The surface that this binder covers runs across helices, strands and loops of a small bacterial protein, the RNA-binding S4 domain-containing protein. It mixes greasy patches with lysines, glutamates and exposed backbone, so a binder must satisfy both oil-like and charged neighbors. The binder is an antibody Fv, with a heavy chain (HC) and a light chain (LC), each numbered sequentially from its first residue. Every structure and outcome described here was computed, by predicting the complex and judging its interface; none was measured.

Target sequence: MNDPLKIIAELKEEFVELYKILKFEGLVESGGMAKQIIADGQVIVNGEVETRKRKKIIAGDKIEYSGQSIDVKGKKVKP

Starting design: VH: EVQLQQSGPELVKPGASVKVSCKASGYTFTFHAMYWVKQSHGKSLEWIGYINPANGRTSYNQKFKGKATLTVDKSSSTAFMHLNSLTSEDSAVYYCARPLPADIGGELYWGQGTSVTVSS VL: DIVLTQSPASLAVSLGQRATISCKASQSLLEFGNNRLNWYQQKPGQPPKLLIYAASNRASAIPARFSGSGSGTDFTLNIHPVQEEDAATYYCQQSFNAPLTFGGGTKLEIK

Backbone model:
């Protein structure tokens, strides 16, 4: 069974900005909402509160917000 | 000030349905998940499920699938839990609860609880 | 489902002494360096109150006499020195996987 509280996100590039991945993965409705909740200290990256909206998120990072999480994986190995 | 105001006590007959409401105020409703928890008299707490008010996504404890349905009304900042086909085993206090941001210690805001009594 | 087993089910402790409550999980709760285990206090007629999050961090305004420890599957809540107002039921709760689950509770009484 899928766990809707845990999301696995595969990066297309080497990194993505924190506010963008929150929106792309559907944890928030808009980039504006993402920026606000980050600034308010509601987002945890790797067990620590992160307030930088444009924090570079890379493979191996875990993001938590409001009982939901994103496990970030690197882009697939090119065959 | 954050408040979660739940609807009043319910006395219902077996086989009936009930809808418990949880009206949120003092914060942006769509920014925080809402949990629902059951506590039978003198017993431990059971997590019923979770709803993300921004998009309506839910996650249920398998024990409560088919028993409970979680919804929200964004315009009234209200979360709802619908319980169907009630039996005496559904008699309990039901709580809504909202997680806090981690920077203030991760406290939860709890509603005051709604007593549901199923009389045979 | 992750089962949390608390012991003892009840205990009575004299004022000023130490209360020790155990919570054992059916699998490790450690994730990215964080133990996904919380402790709650509940008094009759009230909703639960968060005491400890992530196994060992005190929640806001929680007195230092409450401390949590442990990792992986074995966790402990300590209350020292015990005060009259600490008479309550204590629950551990895991947030590692859905469904979120609670321990069976430990009732603390003051002798």
């Amino acid at each position: 069974m899928n766990d809707p509280l845990k999301i696995i996100a595969e990066l297309k590039e080497e990194f993505v900005e924190l506010y963008k991945i929150l929106k792309f993965e559907g944890l928030v409705e808009s980039g504006g909402m993402a920026k606000q909740i980050i600034a308010d200290g509601q987002v945890i990256v790797n067990g620590e509160v992160e307030t930088r909206k444009r924090k570079k998120i890379i493979a191996g990072d875990k993001i938590e917000y409001s009982g939901q999480s994103i496990d970030v994986k690197g882009k697939k190995v090119k065959p | 000030e954050v408040q979660l105001q739940q609807s009043g006590p319910e006395l219902v007959k077996p086989g009936a349905s009930v809808k418990v409401s949880c009206k949120a105020s003092g914060y942006t409703f769509t920014f925080h998940a809402m949990y629902w928890v059951k506590q039978s008299h003198g017993k431990s707490l059971e997590w019923i499920g979770y709803i993300n008010p921004a998009n309506g996504r839910t996650s249920y404890n398998q024990k409560f699938k088919g028993k409970a349905t979680l919804t929200v009304d964004k315009s009234s900042s209200t979360a709802f839990m619908h319980l169907n086909s009630l039996t005496s085993e559904d008699s309990a206090v039901y709580y809504c609860a909202r997680p806090l941001p981690a920077d203030i210690g991760g406290e939860l805001y709890w509603g005051q609880g709604t007593s549901v009594t199923v009389s045979s | 489902d992750i089962v949390l087993t608390q012991s003892p089910a009840s205990l009575a402790v004299s004022l000023g002494q130490r209360a020790t409550i155990s919570c054992k999980a059916s699998q490790s709760l450690l994730e990215f360096g964080n133990n996904r285990l919380n402790w709650y206090q509940q008094k009759p007629g009230q909703p639960p109150k968060l005491l400890i999050y992530a196994a060992s961090n005190r929640a806001s305004a929680i007195p230092a006499r409450f401390s949590g420890s442990g990792s992986g599957t074995d966790f402990t809540l300590n209350i020292h020195p015990v005060q009259e107002e600490d008479a309550a039921t204590y629950y551990c709760q895991q947030s590692f996987n859905a469904p979120l689950t609670f321990g069976g509770g430990t009732k603390l009484e003051i002798k």

In the starting model, HC F31 in CDR-H1 packed on target M33, Q36 and I37, while CDR-H2 lay over target L5, Q68 and E29. HC P101 in CDR-H3 touched target Q42. On the light chain, the CDR-L1 residues E31 and R36 formed salt bridges with target lysines and target E64, respectively. This design was the first current lead, and each variant was compared with the lead of its moment.

### HC P101H

The mutation P101H, in CDR-H3, was predicted to be harmless, making almost no difference, and the current lead was kept. Proline had packed on target Q42. Histidine packed there too and added a hydrogen bond to that residue's backbone. The extra polar contact brought no predicted gain, perhaps because the proline already filled this spot adequately.

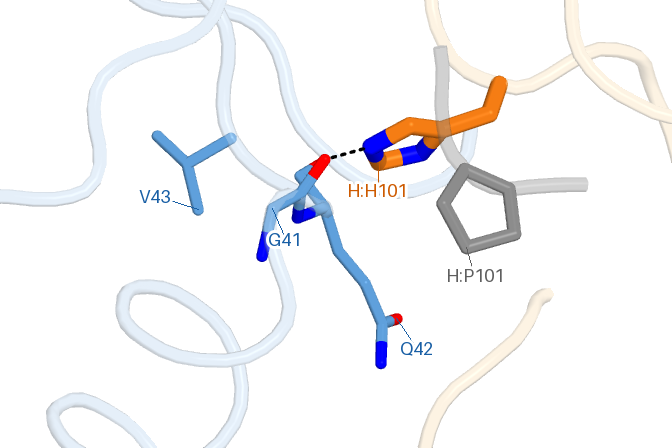
HC P101H beside target G41, Q42 and V43, with the old side chain in gray, the new one in orange and the target's residues in blue. Dashes in these pictures mark polar contacts in a single prediction; the description keeps to bonds found in a majority of the models.

### LC R36I

The mutation R36I, in CDR-L1, was predicted to be harmful, and the lead did not change. The arginine had paired with target E64 in a salt bridge, despite sitting near the like-charged target K62. No reliable placement emerged for the isoleucine. A likely reason for the loss is that an uncharged side chain cannot replace the salt bridge.

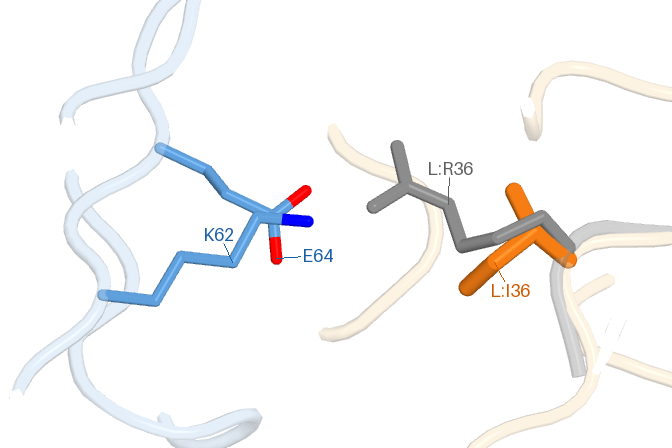
LC R36I, laid onto the earlier design's pose, near target K62 and E64.

### HC F31E

In CDR-H1, F31E brought a predicted loss, so the phenylalanine stayed in the lead. Its ring had packed on target M33, Q36 and I37, and its backbone had hydrogen-bonded to target Y65. The glutamate's position could not be modelled with confidence. Inference points to polarity: a charged carboxylate is a poor substitute for an aromatic ring against methionine and isoleucine.

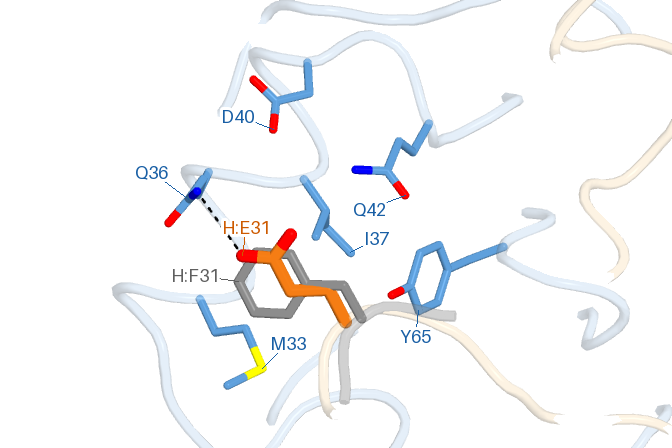
HC F31E facing target M33, Q36, I37, D40, Q42 and Y65.

### LC E31R

The variant E31R, in CDR-L1, was predicted to be harmful and was set aside. The glutamate had made salt bridges with target K6 and K62, although target D71 lay close by with the same charge. The arginine's pose was uncertain, but reversing the charge beside two lysines would be expected to replace attraction with repulsion.

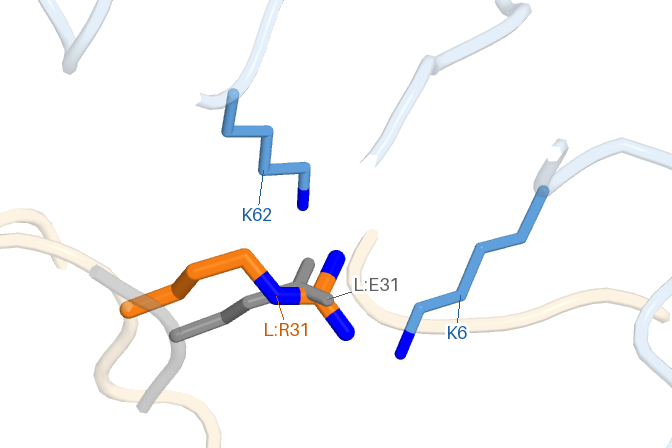
LC E31R near target K6 and K62.

### HC F31M + HC N52S + HC R57N + LC R36I

This four-part variant, F31M + N52S + R57N on the heavy chain with R36I on the light chain, gave a predicted loss, and the current lead remained. It altered the F31 packing and the R36 salt bridge at once, along with two CDR-H2 residues, N52 and R57, that then made only slight contact with the target. None of the new side chains was placed reliably. R36I had been harmful alone and may have contributed again, but the shares of the other three cannot be separated.

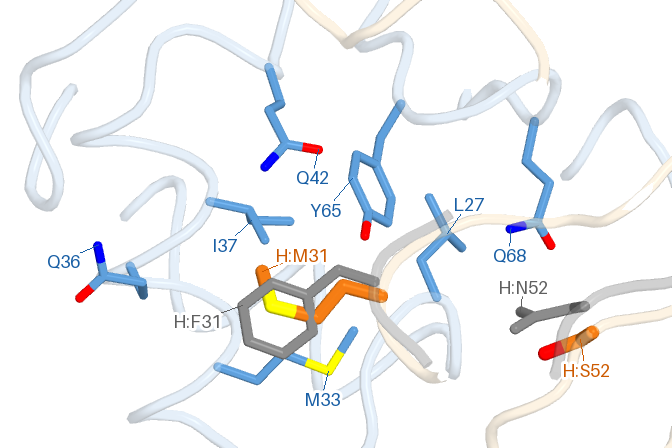
HC F31M and N52S, laid onto the earlier design's pose, near target L27, M33, Q36, I37, Q42, Y65 and Q68.

### HC Y50H

The mutation Y50H, in CDR-H2, was predicted to be helpful and became the current lead. The tyrosine had packed on target L5 and Q68 and hydrogen-bonded to Q68; the histidine kept only the packing on L5. Light-chain contacts with target K6, made by E31 and F96, also disappeared. The contact list shrank while the prediction improved, so the contacts do not explain this gain.

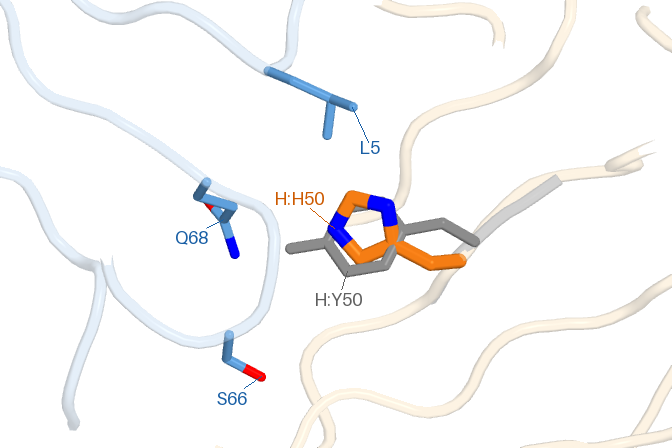
HC Y50H near target L5, S66 and Q68.

### HC N55V

The mutation N55V, also in CDR-H2, was a large predicted gain and was carried forward. Asparagine had hydrogen-bonded to the backbone of target G26; valine instead packed on target V28. Nearby, HC R57 gained packing on target Q68, while LC N97 lost its hydrogen bond to target K6. The likeliest reason is that a nonpolar side chain suits a nonpolar neighbor such as V28.

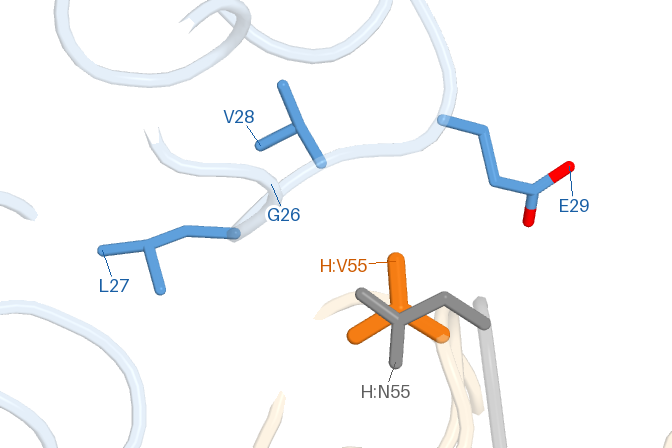
HC N55V near target G26, L27, V28 and E29.

### HC F31D + HC S59T

The pair F31D + S59T, in CDR-H1 and CDR-H2, was a large predicted loss, leaving the lead as it was. F31 had still been packing on target M33, Q36 and I37, and S59 on target L5. Neither replacement was placed confidently. An acid at position 31 had already been harmful as glutamate, which makes F31D a plausible cause, but S59T was not tested alone.

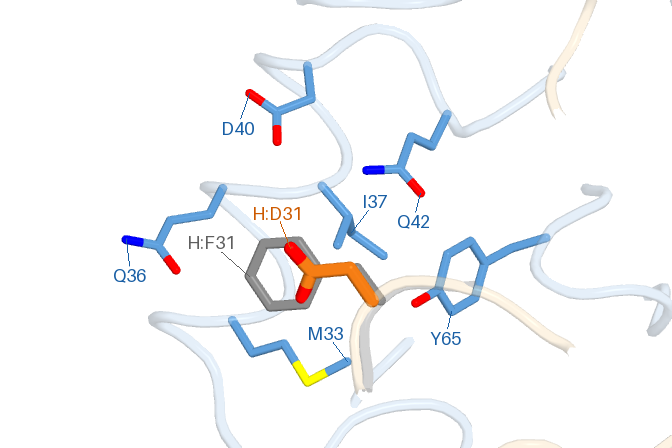
HC F31D, laid onto the earlier design's pose, near target M33, Q36, I37, D40, Q42 and Y65.

### HC A54G + HC I104L

The pair A54G + I104L, in CDR-H2 and CDR-H3, was predicted to be harmful, and neither mutation was kept. A54 had packed on target E29 and M33, whereas glycine only grazed E29. L104 made slight contact with target I44. HC V55 gained packing on E29, but HC H50 lost its packing and hydrogen bond at target G67, and HC H32 lost its packing on Q42. Those losses may explain the result, without showing which mutation was responsible.

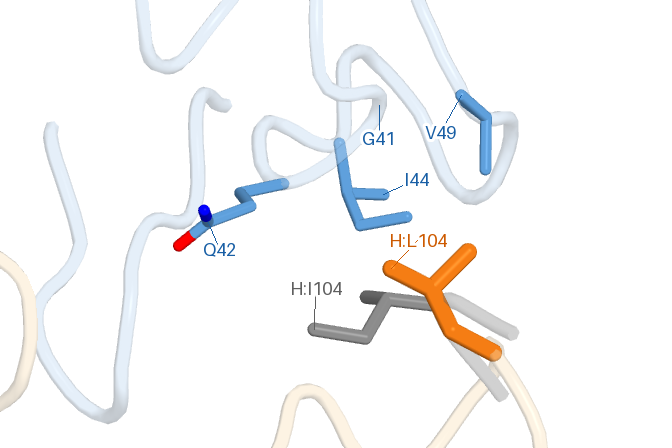
HC I104L near target G41, Q42, I44 and V49.

### LC N97S

The mutation N97S, in CDR-L3, was predicted to be harmless, with no real change, and the asparagine remained in the lead. Neither residue held a steady contact with the target, which fits the flat outcome: one small polar side chain had replaced another where little depended on it.

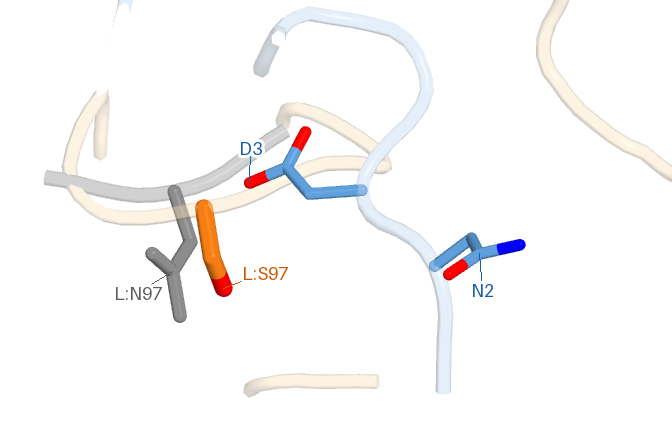
LC N97S near target N2 and D3.

### HC A54G + HC P99A + LC F96L + LC N97S

This variant, A54G + P99A on the heavy chain with F96L + N97S on the light chain, gave a predicted gain, and all four mutations entered the current lead. The new residues themselves made only faint contacts, with target E29, S66, K62 and D3 respectively. Elsewhere, HC W47 gained packing on target L5 and HC V55 on E29, while HC H32 lost Q42. The added packing may have helped, but the credit belongs to the group.

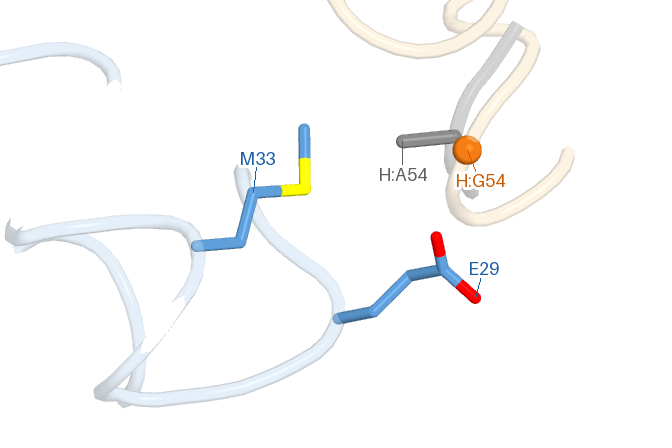
HC A54G near target E29 and M33.

### HC N52D

The mutation N52D, in CDR-H2, was a large predicted loss, and the lead kept its asparagine. N52 had by then formed a hydrogen bond to the backbone of target L27. Aspartate lost it, keeping only slight contact with L27 and Q68. The probable reason is that a negatively charged acid could not stand in for the neutral amide here.

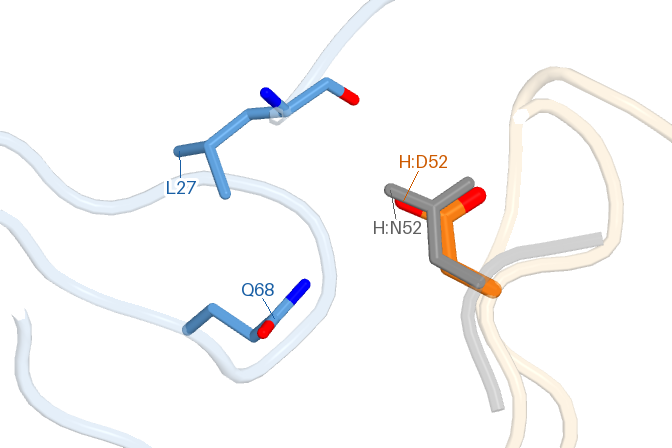
HC N52D near target L27 and Q68.

### HC R57Y

At another CDR-H2 position, R57Y was predicted to be strongly harmful, and the lead was unchanged. Arginine had packed on target I7 and hydrogen-bonded to the backbone of target E25. Tyrosine packed on Q68 instead, and HC N52 gained a hydrogen bond to Q68, but LC A98 lost its packing on P4. Tyrosine's lack of arginine's positive charge, near the acidic E25, is one plausible reason.

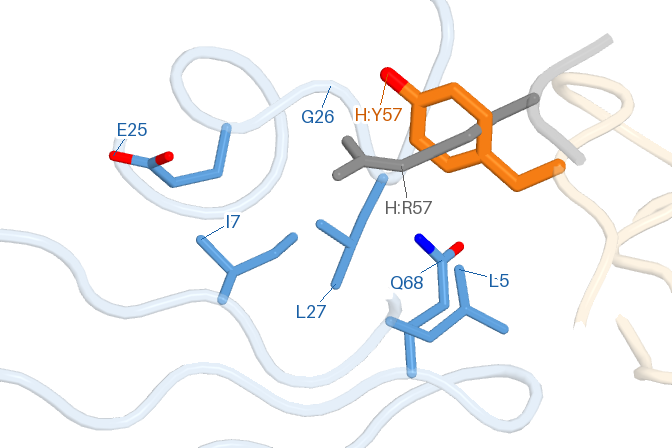
HC R57Y near target L5, I7, E25, G26, L27 and Q68.

### HC I104L + HC E107M

The pair I104L + E107M, both in CDR-H3, was predicted to be helpful and became the current lead. I104 had only brushed target V49; L104 packed on target I44, a match of nonpolar side chains that may underlie the gain. HC H32 and P101 also gained packing on Q42. Position 107 held no steady contact before or after, and neither mutation was isolated.

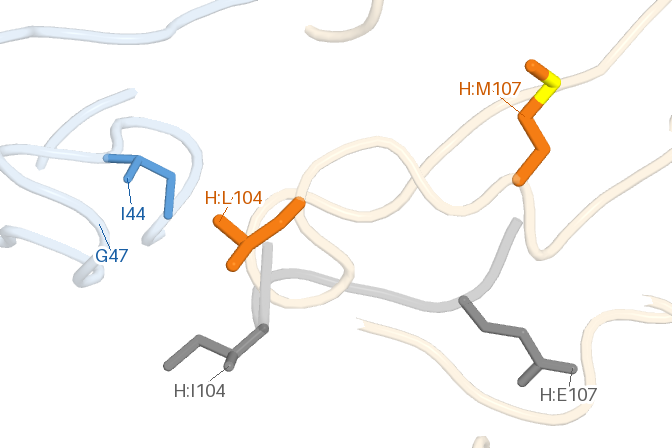
HC I104L and E107M near target I44 and G47, with the old binder laid onto the new pose.

### HC S59N + LC R36N

The pair S59N + R36N, in CDR-H2 and CDR-L1, was a large predicted loss, and the lead stood. S59 had hydrogen-bonded to target Q68, and R36 had bridged to target E64. N59 packed on E29, while N36 only skimmed K23 and F24. The whole binding pose had shifted, so these contacts cannot be compared one for one. Losing the charge at position 36 may have contributed.

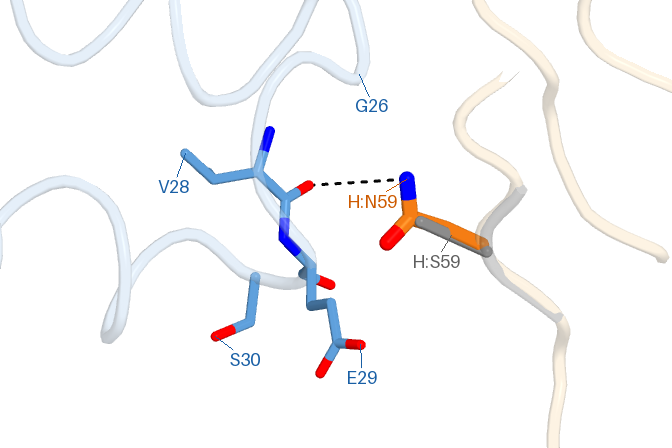
HC S59N near target G26, V28, E29 and S30, with the old binder laid onto the new pose.

### What this target wants from a binder

The overall best was therefore the lead set by I104L + E107M, which also carried the earlier accepted mutations. It was predicted to be far better than the starting design.

Final design: VH: EVQLQQSGPELVKPGASVKVSCKASGYTFTFHAMYWVKQSHGKSLEWIGHINPGVGRTSYNQKFKGKATLTVDKSSSTAFMHLNSLTSEDSAVYYCARALPADLGGMLYWGQGTSVTVSS VL: DIVLTQSPASLAVSLGQRATISCKASQSLLEFGNNRLNWYQQKPGQPPKLLIYAASNRASAIPARFSGSGSGTDFTLNIHPVQEEDAATYYCQQSLSAPLTFGGGTKLEIK

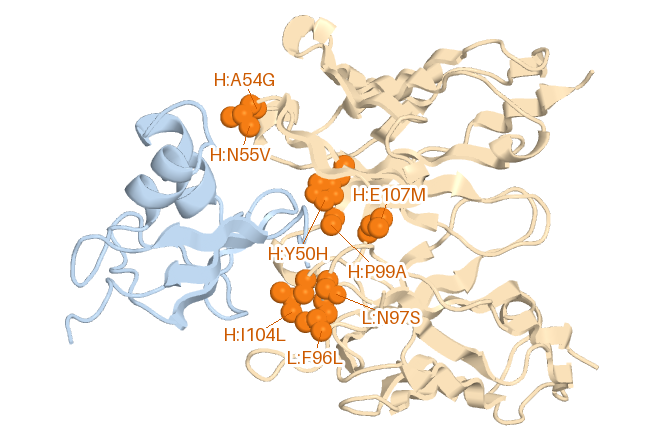
The whole final complex, with the target in pale blue, the binder in pale orange and the side chains that differ from the start as orange spheres.

The predictions favored a large nonpolar residue at HC 31, where F31 covered target M33, Q36 and I37; acids there should be avoided. In CDR-H2, they favored valine at 55 against V28, asparagine at 52 for the backbone of L27, and arginine at 57 near E25, I7 and Q68. Histidine was favored over tyrosine at 50, for reasons the contacts left open.

On the light chain, the predictions favored a negative charge at 31 facing K62 and a positive one at 36 facing E64. Reversing the first or removing the second was predicted to be harmful.

Other lessons are looser. Leucine at HC 104 can pack on I44, but it appeared in one losing and one winning combination, as did glycine at 54. Changes at HC 59 were tested only in losing pairs, so keeping serine is merely the cautious choice. HC 101 and LC 97 tolerated the single changes tried.